Side-chain edits in a minibinder against a Gordonia rhodanese domain-containing protein

The target was a rhodanese domain-containing protein from Gordonia.

Target sequence: MTLAFSAPVTTSYTAVPLSLQVGQYRSALADGAVAVDLRDARTRIAEGPLMGAIALDVAEALDLLAPDSSNRLRGATVDARWVLISDDGYDAEMLAWHLQARGVQGARFVVGGHAALRSAHINGTVGDDLLDMFDAH

Starting binder sequence: SLKKIKKKLLKALKKLIKYFKKQNDKSNVKIIKKIKKEVKSGDPKNAEFYIEPIDEIEVLVGNDDKGAKALFNEFLEEVKNS

Computed backbone of the complex, before any changes:
């Protein structure tokens, strides 16, 4: 999907950051932000899942997350905090820009995307309860 | 076995779809149907096809929707007891 938009650099004086550095990822989720994995299923299988995220297709993500959309998620309000992850950050940056333009000041993209999270060993771990479920069966 | 987990997970996904349809929650129905398709087509010998969907469902359901949470917990108990 190609998102139609202008340049990603914001000129808004609201001083709302568009980006989220890899080192801020875990604290953002601990504060209640919801991670959204925009990588397609083939990529998630090949490169490993991102634990603690909801997977949305890039082509449908704006329709599901935009507060003015009739198809939006129940929690996709203007107050929502989204942490958007794509392969290298490009698609996630464009989506964050579109969401902020629609008033979602809490929409941020991870700089460098999943590649950067993986390099920093921030892919999430399978919780002990989930591991026990599979080990016991 | 992974086969038993797959079967119980598909059953839970059907219940969640029915639950969200009754609530007219079109977006959650769409996402759960996508998850179900991925689980159904998953390699029965690769746990990652089932670990990720379970984690994703937990995130999607959250703690605020008690009905959906109850259905997710029912699944967890069925797996634990099988």
């Amino acid at each position: 999907m190609t998102l139609a938009f202008s340049a990603p650099v914001t000129t808004s004086y609201t001083a709302v950051p568009l980006s989220l550095q890899v080192g801020q990822y875990r604290s953002a989720l601990a504060d209640g932000a919801v991670a959204v994995d925009l990588r397609d299923a083939r990529t998630r299988i090949a490169e490993g899942p991102l634990m603690g995220a909801i997977a949305l297709d890039v082509a449908e993500a704006l329709d599901l997350l935009a507060p003015d959309s009739s198809n939006r998620l129940r929690g996709a309000t203007v107050d929502a905090r989204w942490v958007l992850i794509s392969d290298d950050g490009y698609d996630a940056e464009m989506l964050a820009w579109h969401l902020q333009a629609r008033g979602v000041q809490g929409a941020r993209f991870v700089v460098g995307g999943h590649a950067a999270l993986r390099s920093a060993h921030i892919n999430g771990t399978v919780g002990d309860d989930l591991l026990d479920m599979f080990d016991a069966h | 076995s992974l086969k038993k987990i797959k079967k119980k997970l598909l059953k839970a996904l059907k219940k969640l779809i029915k639950y969200f349809k009754k609530q007219n929650d079109k977006s959650n129905v769409k996402i759960i149907k996508k998850i179900k398709k991925e689980v159904k087509s998953g390699d029965p010998k690769n746990a990652e096809f089932y670990i990720e969907p379970i984690d994703e469902i937990e995130v999607l359901v959250g703690n605020d929707d008690k009905g959906a949470k109850a259905l997710f917990n029912e699944f967890l108990e069925e797996v634990k007891n099988s």

All structures and binding outcomes here were predicted by computation, not measured in an assay.

The first mutant made the edits D25E and I51V in the starting binder, which served as the template. D25 had formed a salt bridge with target R74, and I51 had nestled among target M51, V126, L130 and F134. The binder bearing both edits was predicted to underperform the template. Both new residues kept those partners, although binder K30 lost its salt bridge to target E60. The smaller valine may have filled the hydrophobic patch less well, but neither edit was tested alone.

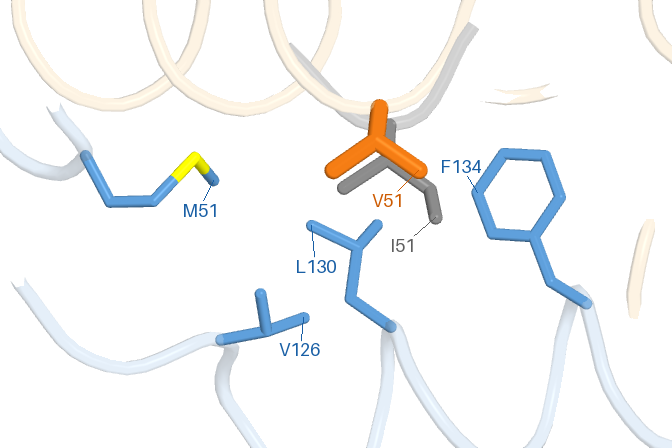
I51V beside target M51, V126, L130 and F134, with the old side chain gray, the new one orange and target residues blue. Throughout, dashed lines are the polar contacts of just the one model drawn; the text goes by what most predictions agree on, which may be fewer bonds.

The next mutant combined I5V and E52A. I5 had rested on target F134, while E52 had paired with target R44, touched P49 and lain near the like-charged D37. Predicted binding moved neither up nor down, and the template stayed. V5 still reached target F134, and A52 kept only target P49. Relief from repulsion may have offset the lost salt bridge.

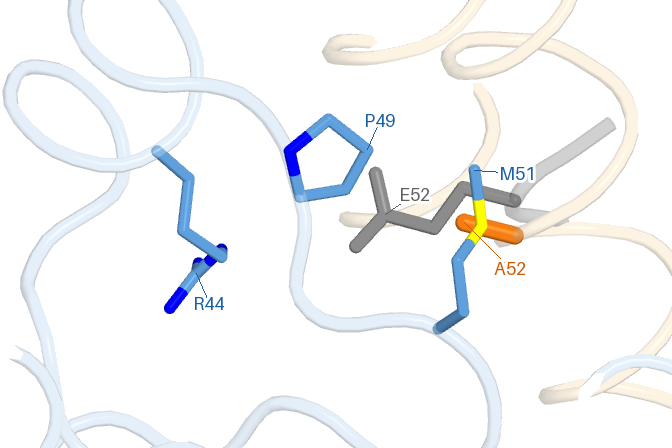
E52A with target R44, P49 and M51.

D55S and E56N came next, both in helix 3. D55 had touched target M51 and hydrogen-bonded to the G52 backbone; E56 had touched target I54 and A55 and bonded to the A55 backbone. This mutant was expected to bind about as well as the template and was not adopted. S55 kept its backbone bond, while N56 retained only contact with target I54. Neither negative charge seemed essential.

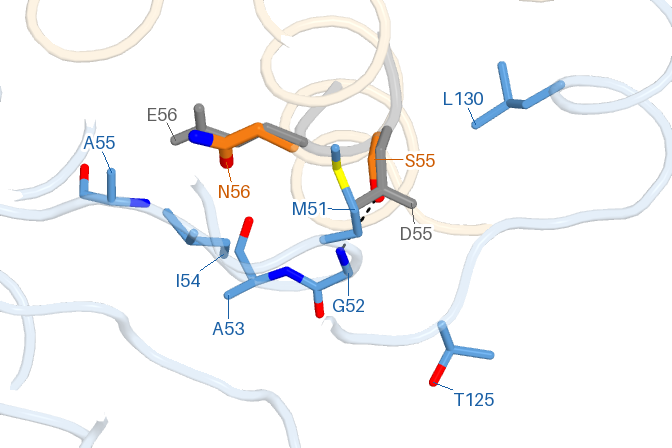
D55S and E56N with target M51, G52, I54 and A55.

Another mutant paired S27G with F49H. S27 had bonded to the backbone of target R72 and leaned on L73, and F49 had lain against target I45. When these edits were modeled, the complex was stabilized, and the mutant became the template. G27 only grazed target L64 and N71 through L73, H49 only brushed target I45, and binder I31 now reached target L64. Removing the serine side chain may have let helix 2 settle closer, though the histidine could also have contributed.

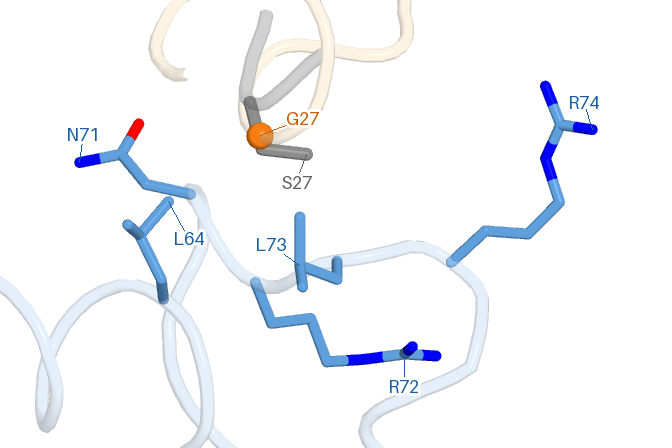
S27G with target L64, N71, R72 and L73.

L2G and E38D followed. L2 had covered part of target F134, and E38 had formed a salt bridge with target R44. The binder bearing them was predicted to fall short of the template. Neither new residue held a lasting target contact. Glycine offered no side chain to bury and aspartate was probably too short for the arginine, so either could have been responsible.

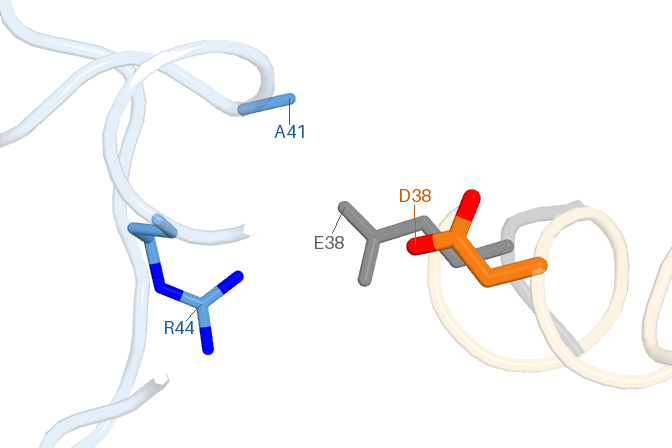
E38D with target A41 and R44.

The next edits were I51L and E56K. I51 had touched target V126, L130 and F134, and E56 had touched target I54 and bonded to the A55 backbone. The predicted direction for binding was downward. L51 lost target V126, while K56 bonded instead to the backbones of target L50 and A53, and binder K34 lost its bond to target A55. A poorer hydrophobic fit or the rearranged hydrogen bonds might have been the cause.

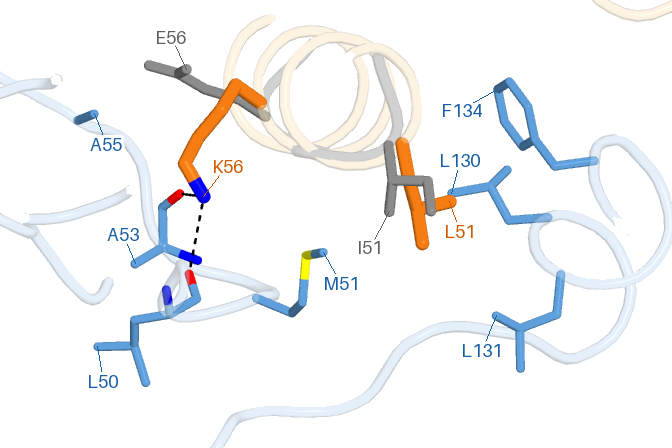
E56K and I51L with target L50, A53, A55, L130 and F134.

I31V was made alone, in helix 2, where I31 had sat against target L56, L64 and L73. This mutant was expected to be better able to bind, and it became the template. V31 kept target L56 and L64 but let go of L73. A smaller hydrophobic side chain perhaps fitted among these leucines with less crowding.

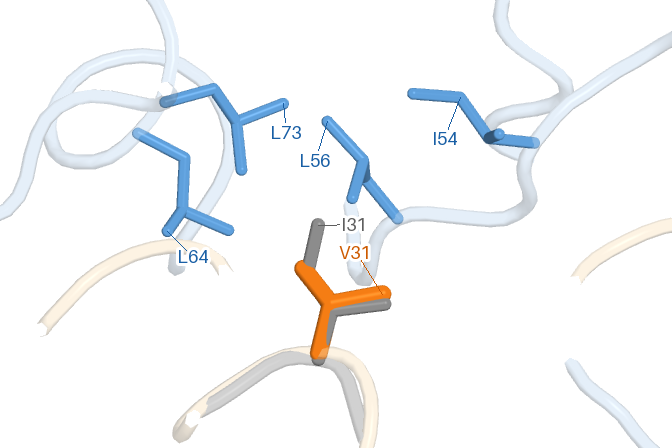
I31V with target L56, L64 and L73.

E52R reversed the charge of a residue that had paired with target R44, touched P49 and lain near D37. In the model, the stability of the complex was essentially unaffected, and the template was retained. R52 lay against target R44, P49 and M51 despite the like charge of R44. Together with the earlier alanine, this suggested that the salt bridge from position 52 contributed little overall.

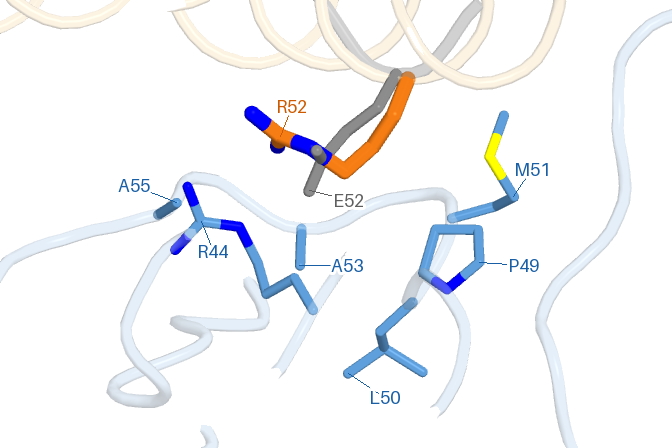
E52R with target R44, P49 and M51.

L2Q was then combined with E56A. L2 had rested on target F134, and E56 had touched target I54 and A55 and bonded to the A55 backbone. The binder bearing this pair was predicted to underperform the template by a wide margin. Q2 made no stable contact, and A56 merely skimmed target A53. Both mutants lacking L2 had now done poorly, which hinted that the leucine mattered, though each carried a second edit.

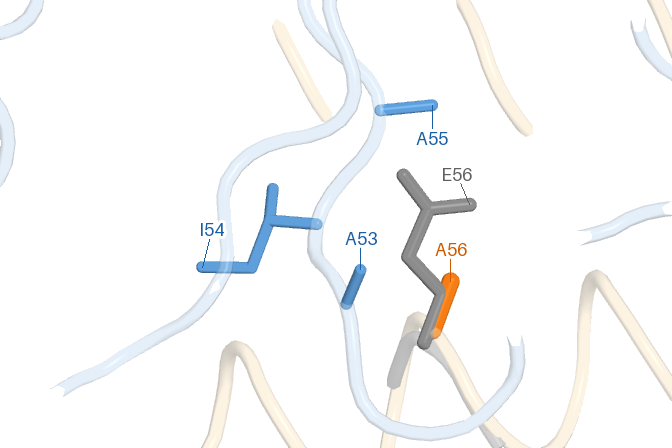
E56A with target A53, I54 and A55.

D25A and K34T were tried together. D25 had paired with target R74, and K34 had bonded to the backbone of target A55 while lying near the like-charged R44. Predicted binding fell steeply. The binder could not be placed reliably on the target, so its new contacts were unknown. Losing either polar anchor might have accounted for this.

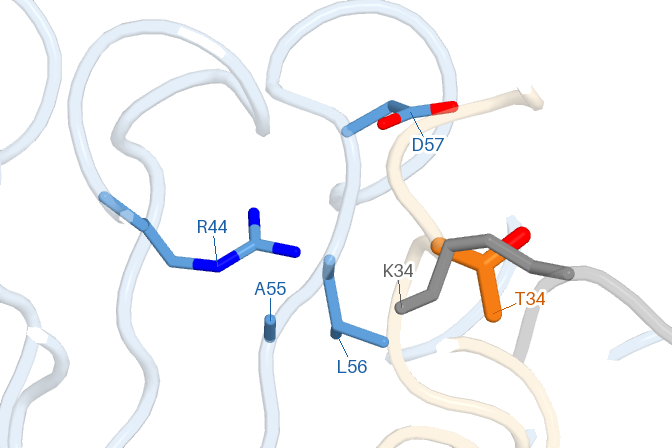
K34T, laid onto the template's pose, with target R44, A55, L56 and D57.

The next mutant carried E52D and L76R. E52 had contacted target R44 and P49, and L76, in helix 4, had just brushed target M133. This mutant was expected to be far less able to bind. No trustworthy arrangement of the complex emerged. Since position 52 had tolerated alanine and arginine, suspicion fell on the charge introduced at 76, although the aspartate could not be cleared.

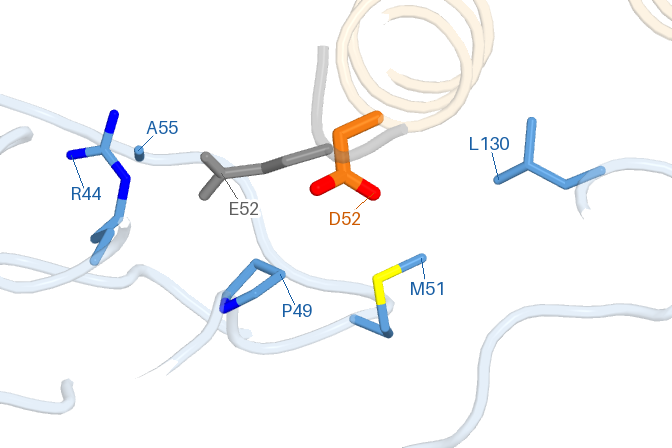
E52D, laid onto the template's pose, with target R44, P49 and M51.

E38L, on its own, replaced the helix 2 glutamate that had paired with target R44. When it was modeled, the complex was destabilized. L38 made only glancing contact with target A41 and R44, and binder K30 lost its salt bridge to target D63. Slight hydrophobic contact apparently could not replace the charge pair.

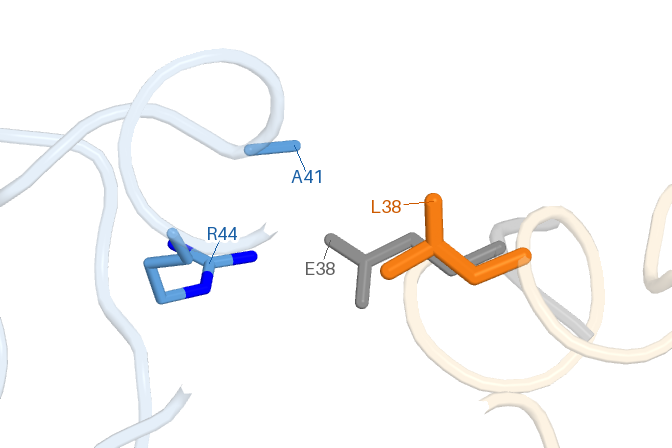
E38L with target A41 and R44.

E38I put a beta-branched side chain in place of the same partner of target R44. The binder bearing it was predicted to perform far below the template. I38 scarcely reached the arginine, and binder K30 and V31 both lost target L64. With the aspartate and leucine results, this suggested that position 38 needed both negative charge and reach.

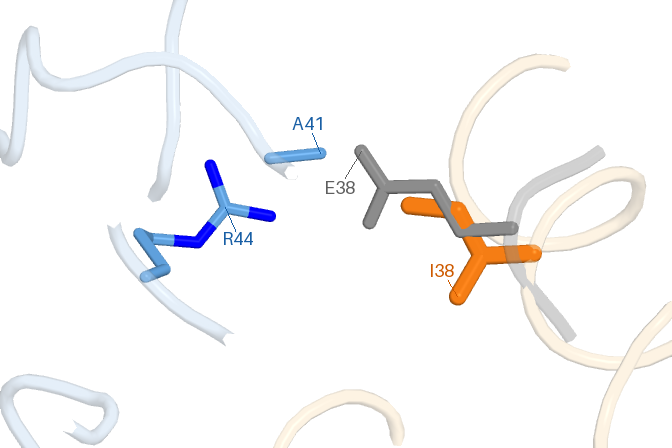
E38I with target A41 and R44.

F75Y added a hydroxyl to a helix 4 ring that had lain against target M133. Predicted binding dropped sharply. Y75 kept no consistent target contact, and binder I5 also lost target M133. The hydroxyl may have been hard to accommodate in nonpolar surroundings, but the contacts did not fully explain so large an effect.

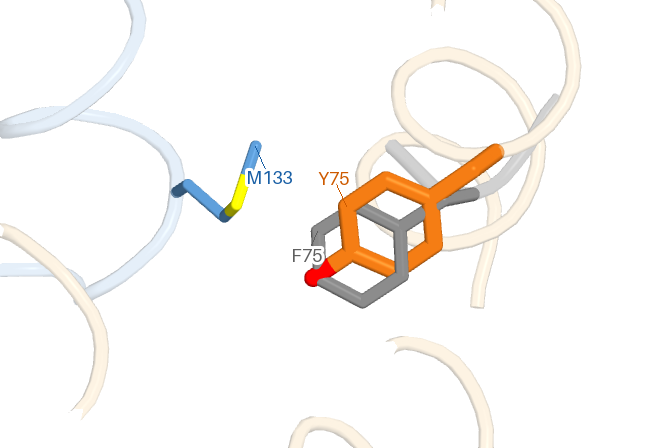
F75Y with target M133.

G27L placed a large side chain where glycine had lightly touched target L64, N71, R72 and L73. This mutant was expected to be much less able to bind. The model found no dependable binding position. There was probably no room for leucine against that target loop.

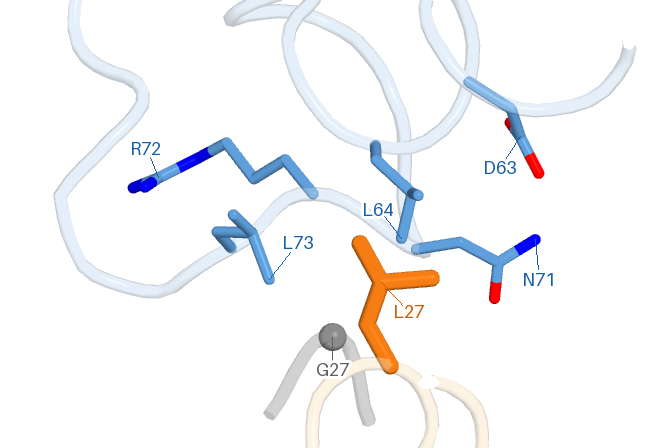
G27L with target L64, N71, R72 and L73.

A47K and E48L changed neighbors in helix 3. A47 had touched target F134, while E48 had had no regular partner. When both were modeled, the complex was stabilized, and this mutant became the template. K47 stayed on target F134 and L48 reached target P49, while binder I5, V79 and S82 gained contacts with target H137. Added nonpolar contact from the leucine or the lysine's long stem may have helped, but their effects were not separated.

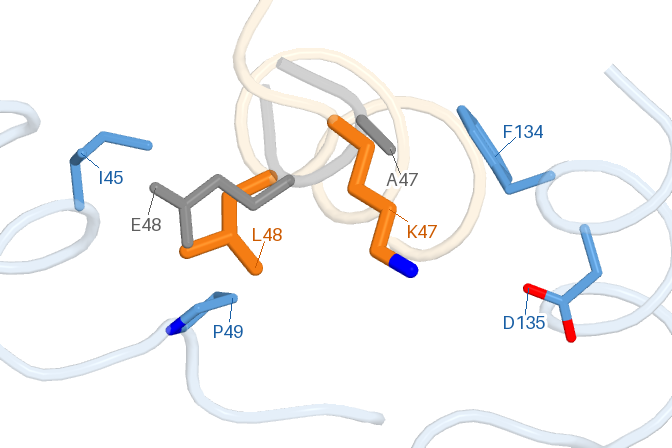
A47K and E48L with target I45, P49 and F134.

G42L was paired with E56Q. G42, in a loop, had made no lasting target contact, and E56 had touched target A55. The binder bearing these edits was predicted to perform like the template and was not adopted. L42 grazed target I45 and Q56 bonded to the backbone of target A55, but binder L48 lost target P49. Gains and losses may have canceled.

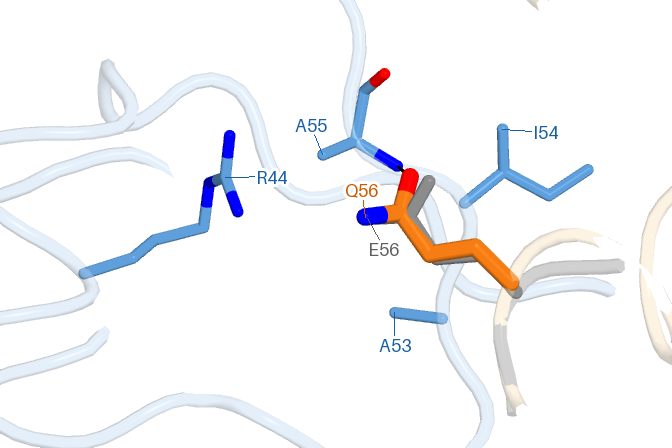
E56Q with target A53, I54 and A55.

The best design therefore carried S27G, I31V, A47K, E48L and F49H. It was predicted to bind far better than the starting binder, with a confidently modeled interface.

Final binder sequence: SLKKIKKKLLKALKKLIKYFKKQNDKGNVKVIKKIKKEVKSGDPKNKLHYIEPIDEIEVLVGNDDKGAKALFNEFLEEVKNS

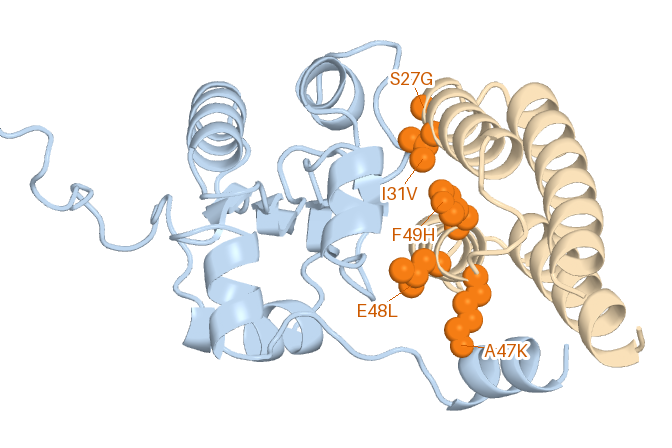
The final complex, with the target pale blue, the binder pale orange and side chains differing from the start as orange spheres.

Overall, the predictions favored hydrophobic cover for target V126, L130, M133 and F134, supplied by binder L2, I5, Y50, I51, I54 and V79, with the stem of K47 alongside and L48 on target P49. Near target L64 and L73 they favored small residues, glycine at binder position 27 and valine at 31. Among polar contacts, binder E38 opposite target R44 had the clearest support. Binder D25 on target R74 and K34 on the target A55 backbone also seemed worth keeping, though that evidence came from paired edits. Binder positions 52 and 55 appeared more forgiving, and 56 accepted neutral amides.

The predictions argued against bulk at binder position 27, a hydrophobic or shortened side chain at 38, and tyrosine at 75. Less certainly, they disfavored replacing L2 or I51 and placing arginine at 76.